# A nanobody against a Bradyrhizobium RNA polymerase alpha domain

The starting design was a nanobody that sat on its target through CDR2, CDR3 and a little framework. The target was a DNA-directed RNA polymerase subunit alpha C-terminal domain-containing protein from an unclassified Bradyrhizobium. All structures and binding changes here were computed, and none were measured at the bench.

Target sequence: MRVEAIQFSDETSLDQIDLPPRLRNALKIEGVETVGEVRNMADADLLSFQNLGAASVRHLRQLFGASRSDQRRKGRGGG

Starting nanobody: QVQLQESGGGLVQAGGSLRLSCAASGITISDYSMAWYRQTPGKQRERIAIIYPGGSTFYVDSVKGRFTISRDDAKNTMYLQMNSLIPEDTAVYYCNLRVVVNNIATDFWGRGTQVTVSS

Computed backbone of the complex, before any changes:
Amino acid sequence: MRVEAIQFSDETSLDQIDLPPRLRNALKIEGVETVGEVRNMADADLLSFQNLGAASVRHLRQLFGASRSDQRRKGRGGG
Amino acid sequence: QVQLQESGGGLVQAGGSLRLSCAASGITISDYSMAWYRQTPGKQRERIAIIYPGGSTFYVDSVKGRFTISRDDAKNTMYLQMNSLIPEDTAVYYCNLRVVVNNIATDFWGRGTQVTVSS
Repeated sequence: MRVEAIQFSDETSLDQIDLPPRLRNALKIEGVETVGEVRNMADADLLSFQNLGAASVRHLRQLFGASRSDQRRKGRGGG
Repeated sequence: QVQLQESGGGLVQAGGSLRLSCAASGITISDYSMAWYRQTPGKQRERIAIIYPGGSTFYVDSVKGRFTISRDDAKNTMYLQMNSLIPEDTAVYYCNLRVVVNNIATDFWGRGTQVTVSS
């Protein structure tokens, strides 16, 4: 596993990242614009989108790191 | 026909709070993402908060910790709780609903509500 997935800031636009076109298009059509958005979405949210399945979600987590939303559910969190 | 109507804007002093509402009609919002945008004269409209169908949220840094987006699917309404307001929050705030069907996205917008934060 490479550290590159953690190097993106939350404000980084998905348009600036070399994503497979299928992933980029699936995210853009749903209005997901930045790396921070992907990190804040639960896996269930991403799976609710058209053209995103479990393999796609796994790929996004490898690129951008774990879901902050799912980690908050497993531990104590504010929201 | 789909309509979004914002309410709750107005004049407030710095440090104060406002709660914006966006009531939707003509469509059930539960399966779609909704967002708040704001715009000041001469600048591009900026998305400041988004809530996804599953309840996950995202905020731009300038409002993190001060604003809270939420929705009540039973009332078909989205909210923005705005706390610790500063003059830089002065803008027209727009409600957005993004409907995606067969890989076609359609954005619906409210007319906007003015928020003015005085020092």

Numbering is sequential along each chain, not an antibody scheme, and mutations always refer to the binder.

The binder's framework Arg47 formed salt bridges with target Glu33 and Glu37. In CDR2, Tyr52 hydrogen-bonded to target Glu37, Ser56 to target Asp45, and Phe58 lay against target Gly36 and Glu37. CDR3 covered target Ile29 to Gly31 and reached Gln50 and Asn51.

## The CDR3 tip and the central contacts

Asn102Leu/Asn103Ser seemed, in the prediction, to bind about as strongly as the starting design, which remained the current lead. Position 102 only grazed target Gln50 with either side chain. Ser103 kept the hydrogen bond to target Asn51 but lacked the backbone bond to Gln50, apparently at little net cost.

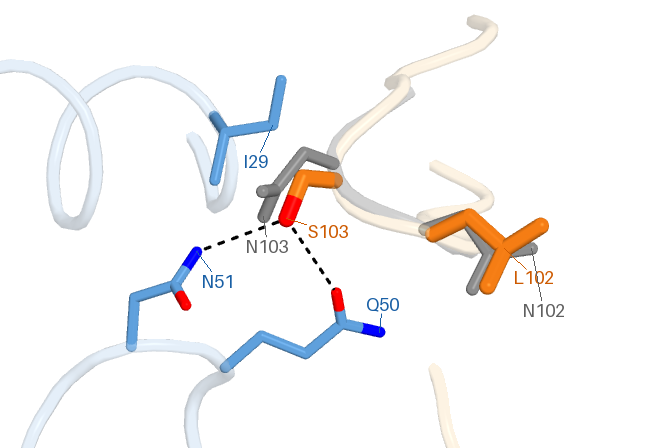
Asn102Leu/Asn103Ser beside target Ile29, Gln50 and Asn51, with old side chains gray, new ones orange and target residues blue. Here and below, any dashes link polar atoms that lie close in one sampled model; a bond that most other predictions lack is treated as absent in the text.

Phe58Tyr/Arg98Lys enhanced predicted affinity and became the current lead. Tyr58 still rested on target Glu37, while Lys98, in CDR3, kept contact with target Gly31 but gave up arginine's hydrogen bond to the Ile29 backbone. Elsewhere, binder Ile50 met target Gly31, and binder Tyr52 and Pro53 met target Phe49. That added packing may have outweighed the lost hydrogen bonds, though neither mutation can be credited alone.

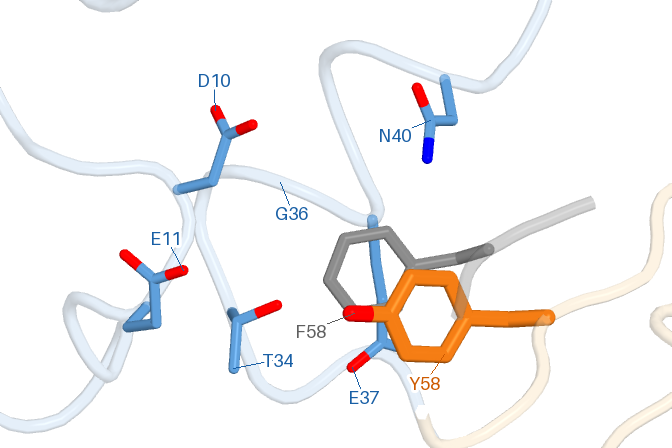
Phe58Tyr near target Gly36, Glu37 and Asn40.

Ser33His, in CDR1, yielded a binder expected to grip far less firmly than the current lead. The serine had hydrogen-bonded to both the side chain and backbone of target Glu30. The variant could not be placed reliably, and a histidine ring was perhaps too large for such a close polar fit.

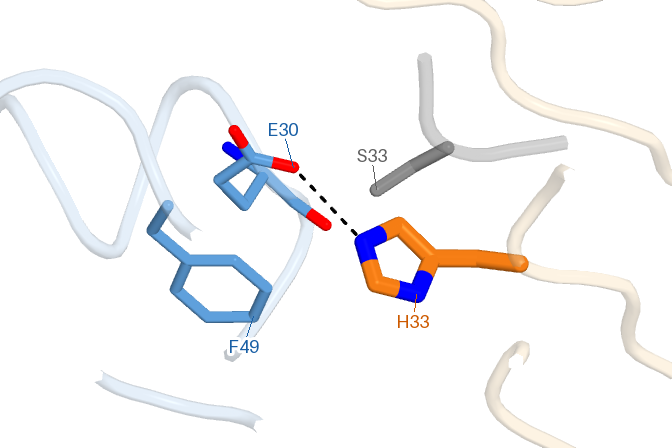
Ser33His with target Glu30 and Phe49.

## CDR3 along target Ile29

Asn103Leu left the nanobody a stronger predicted binder and was carried forward. Leucine gave up the hydrogen bond to target Asn51, kept a backbone bond to Asn25, and nestled against Ile29, Gln50 and Asn51. Asparagine and serine had both offered a polar bond here, but covering the nonpolar side chain of target Ile29 was evidently worth more.

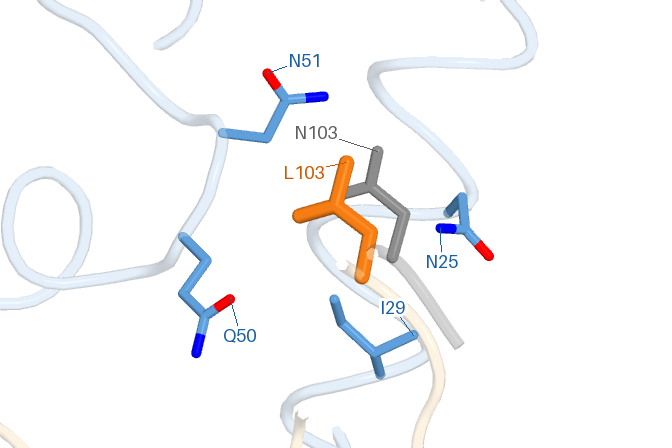
Asn103Leu among target Asn25, Ile29, Gln50 and Asn51.

For Val100Phe, the computed outcome against the current lead was strongly negative. The ring still touched target Ile29 and Gln50 and added Asn51, but valine's backbone bond to Gln50 disappeared. Binder Leu103 also lost its hold on target Asn25 and Ile29, suggesting that the extra bulk displaced a useful neighbor.

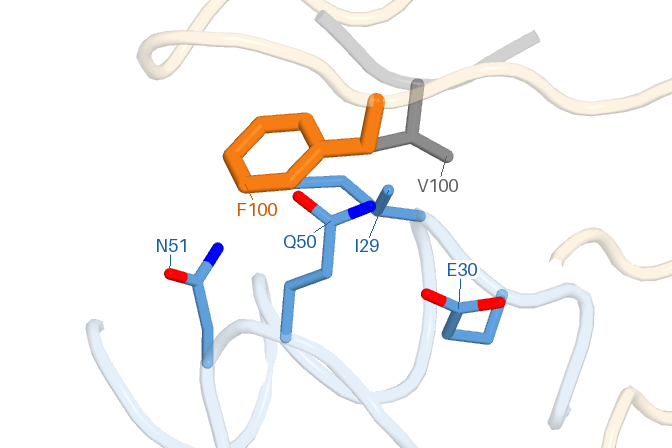
Val100Phe beside target Ile29, Glu30, Gln50 and Asn51.

## CDR2 and the flanking CDR3 positions

The Tyr58Arg variant appeared to bind far more weakly in the model. Tyrosine had lain against target Glu37, and with arginine no dependable complex emerged. A positive charge looks attractive beside a glutamate, but the flat ring probably mattered more.

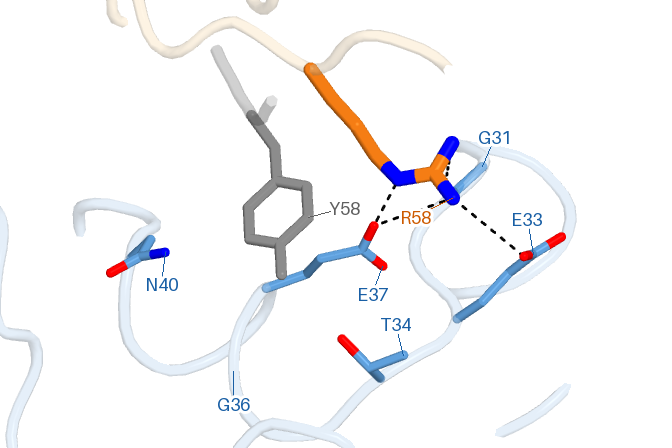
Tyr58Arg near target Glu33, Gly36, Glu37 and Asn40.

Gly54Phe/Lys98Arg reduced predicted affinity. Where glycine had hardly reached the target, Phe54 contacted Ala44, Asp45 and Ser48, and Arg98 hydrogen-bonded to the target backbone at Lys28 and Ile29. However, binder Ile50 and Pro53 came away from target Gly31 and Phe49, and binder Ser33 lost its bond to the Glu30 backbone. The new contacts seem to have cost more useful ones, with the blame impossible to divide.

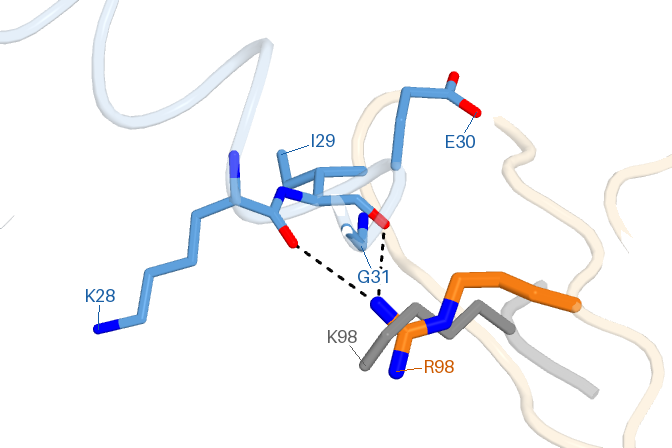
Lys98Arg alongside target Lys28, Ile29, Glu30 and Gly31.

Ser56Trp gave a much looser predicted grip than the current lead. Serine had tucked against target Met41 and hydrogen-bonded to Asp45. The tryptophan design found no convincing placement, plausibly because the indole was too big for that spot.

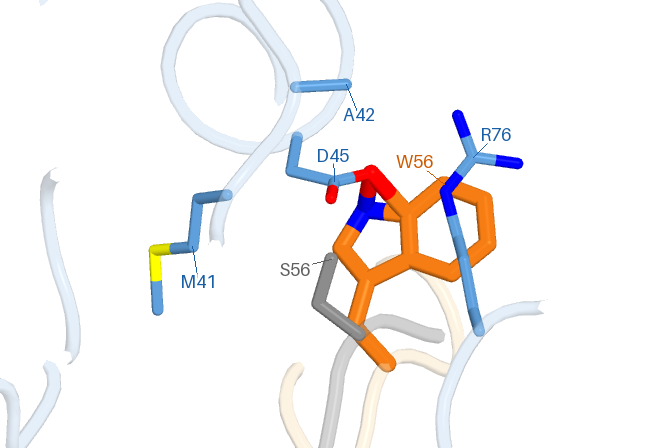
Ser56Trp near target Met41, Ala42 and Asp45.

Asn102Phe left the nanobody a weaker binder by prediction. Neither side chain made lasting contact with the target, so the contacts do not explain the decline.

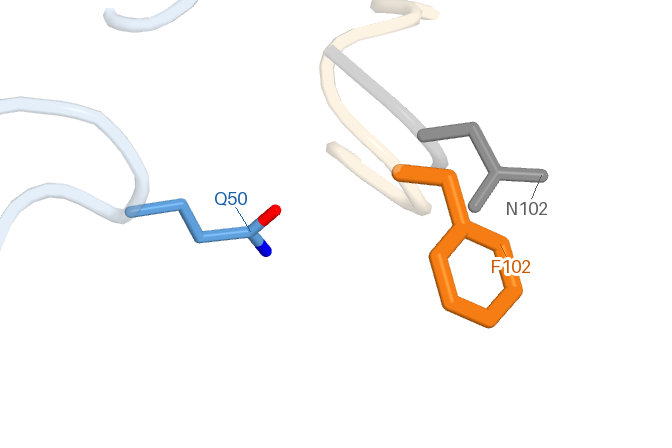
Asn102Phe with target Gln50.

## CDR2 between target Glu37 and Phe49

Computed against the current lead, Tyr52Ile/Pro53Tyr was a major setback. Tyr52 had covered target Val32, Met41 and Phe49 while bonding to Glu37, and Pro53 had touched Phe49. The variant's position was uncertain. Isoleucine cannot supply tyrosine's hydroxyl, a likely cost, although the proline replacement could also have contributed.

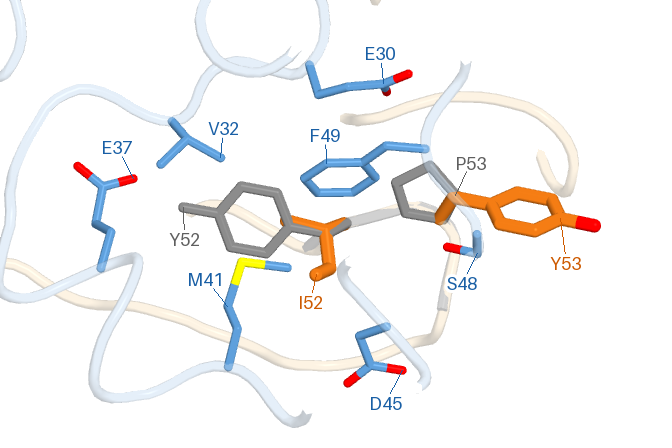
Tyr52Ile/Pro53Tyr laid onto the earlier design's pose, near target Val32, Glu37, Met41 and Phe49.

The Ile50Val/Tyr58Val variant seemed to bind far less strongly in the calculation. Val50 no longer held contact with target Gly31, and Val58 still touched Glu37 but had less surface to offer. Binder Pro53 also left target Phe49. Shrinking both side chains probably loosened the fit, despite new bonds around target Ala42 and Asp45.

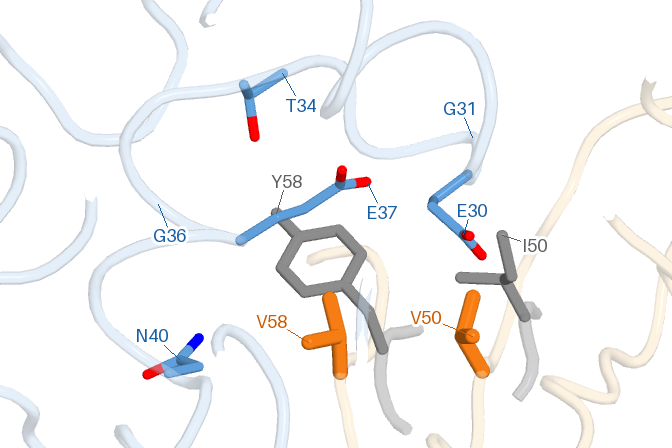
Ile50Val/Tyr58Val with target Gly31, Gly36, Glu37 and Asn40.

Gly54Asn/Lys98Val sharply reduced predicted affinity. Gly54 had contributed little contact, while Lys98 had rested on target Gly31, and the variant had no trustworthy binding mode. Removing a long, positive side chain near an acidic surface may have hurt, but Asn54 could share responsibility.

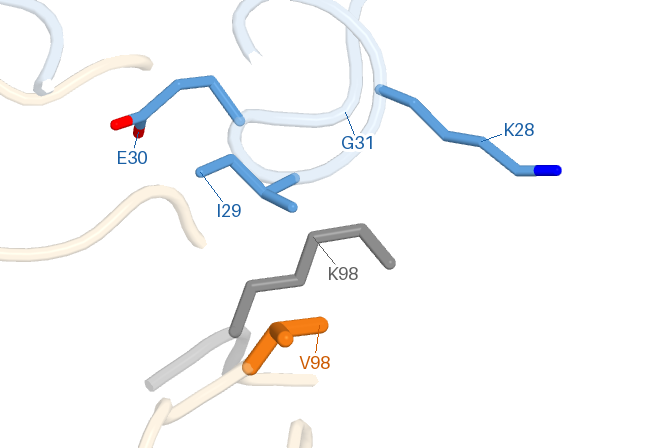
Lys98Val laid onto the earlier design's pose, beside target Ile29, Glu30 and Gly31.

Pro53Arg/Gly54Phe produced a firmer modelled grip and became the current lead. Arg53 traded proline's contact with target Phe49 for a salt bridge to Glu30 and a hydrogen bond to the Ser48 backbone. Phe54 took over at target Phe49 and also covered Met41 and Asp45, while binder Ser56 lost its bond to Asp45. Phe54 had missed target Met41 and Phe49 when paired with Arg98, so its value probably depended on the surrounding residues.

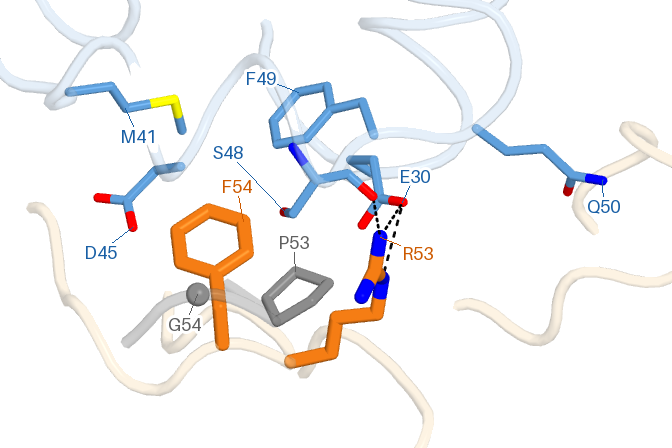
Pro53Arg/Gly54Phe among target Glu30, Met41, Asp45, Ser48 and Phe49.

## The CDR2 surface facing target Gly36 to Phe49

Tyr58Thr left a far weaker predicted binder. In the current lead, tyrosine spanned target Gly36, Glu37 and Asn40, whereas threonine reached only Glu37. Glycine leaves the helix backbone exposed, which likely suited a broad ring, and a hydroxyl alone was no substitute.

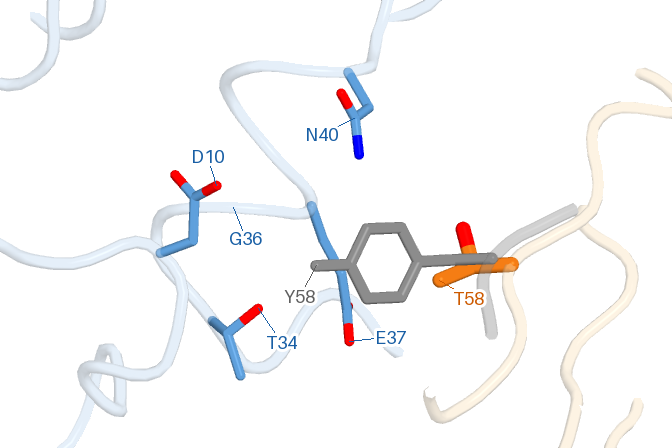
Tyr58Thr facing target Gly36, Glu37 and Asn40.

Arg53Asn/Tyr58Gly came out strongly negative for computed binding. It removed both the charge that paired with target Glu30 and the ring over target Gly36 to Asn40, and no reliable arrangement was found. This fitted the pattern at position 58 but did not isolate the value of Arg53.

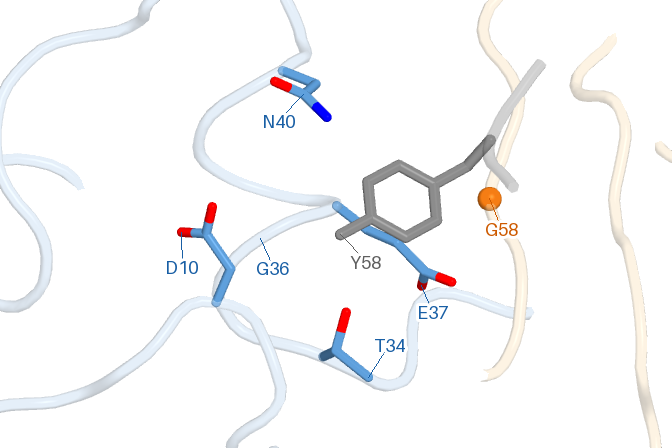
Tyr58Gly beside target Gly36, Glu37 and Asn40.

The Phe54Val variant appeared, by prediction, to bind much less strongly than the current lead. Valine touched target Ser48 and Phe49 but no longer Met41 or Asp45, and binder Arg53, Lys98 and Leu103 each lost contact too. In this setting the large ring seems to have steadied the wider interface.

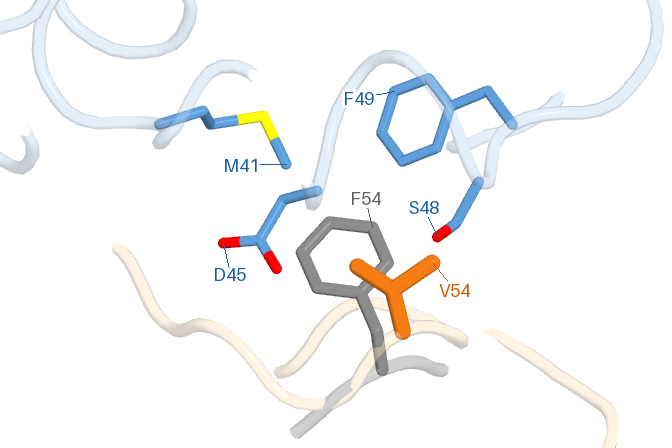
Phe54Val near target Met41, Asp45, Ser48 and Phe49.

## What the target wants

The best design carried Pro53Arg/Gly54Phe/Phe58Tyr/Arg98Lys/Asn103Leu. It was predicted to bind far better than the start, with a confidently modelled interface.

Final nanobody: QVQLQESGGGLVQAGGSLRLSCAASGITISDYSMAWYRQTPGKQRERIAIIYRFGSTYYVDSVKGRFTISRDDAKNTMYLQMNSLIPEDTAVYYCNLKVVVNLIATDFWGRGTQVTVSS

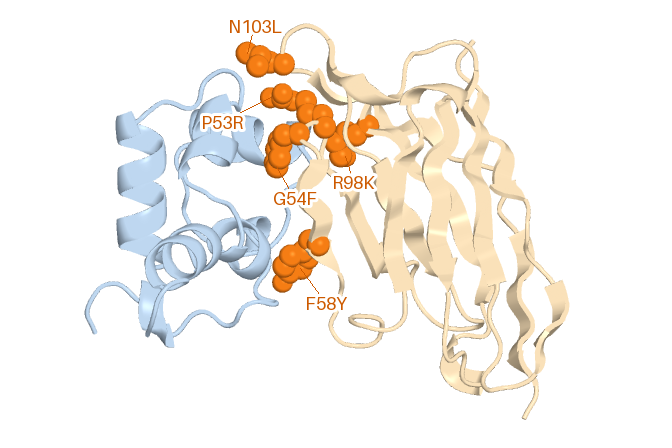
The whole final complex, with the target pale blue, the binder pale orange and side chains that differ from the start as orange spheres.

The predictions favored an aromatic CDR2: Tyr52 bonding to target Glu37, Phe54 over target Met41 and Phe49, and a ring at 58 along target Gly36 to Asn40. Positive charge fitted where it had a partner, with Arg47 at target Glu33 and Glu37, and Arg53 at Glu30, though neither was tested alone. Around target Ile29 and Gly31, the favored set was Ile50, Lys98, a compact Val100 and a nonpolar Leu103.

They argued against enlarging binder Ser33, Ser56 or Val100, shrinking Phe54, putting phenylalanine at 102, or giving up the ring at 58, even for an opposite charge.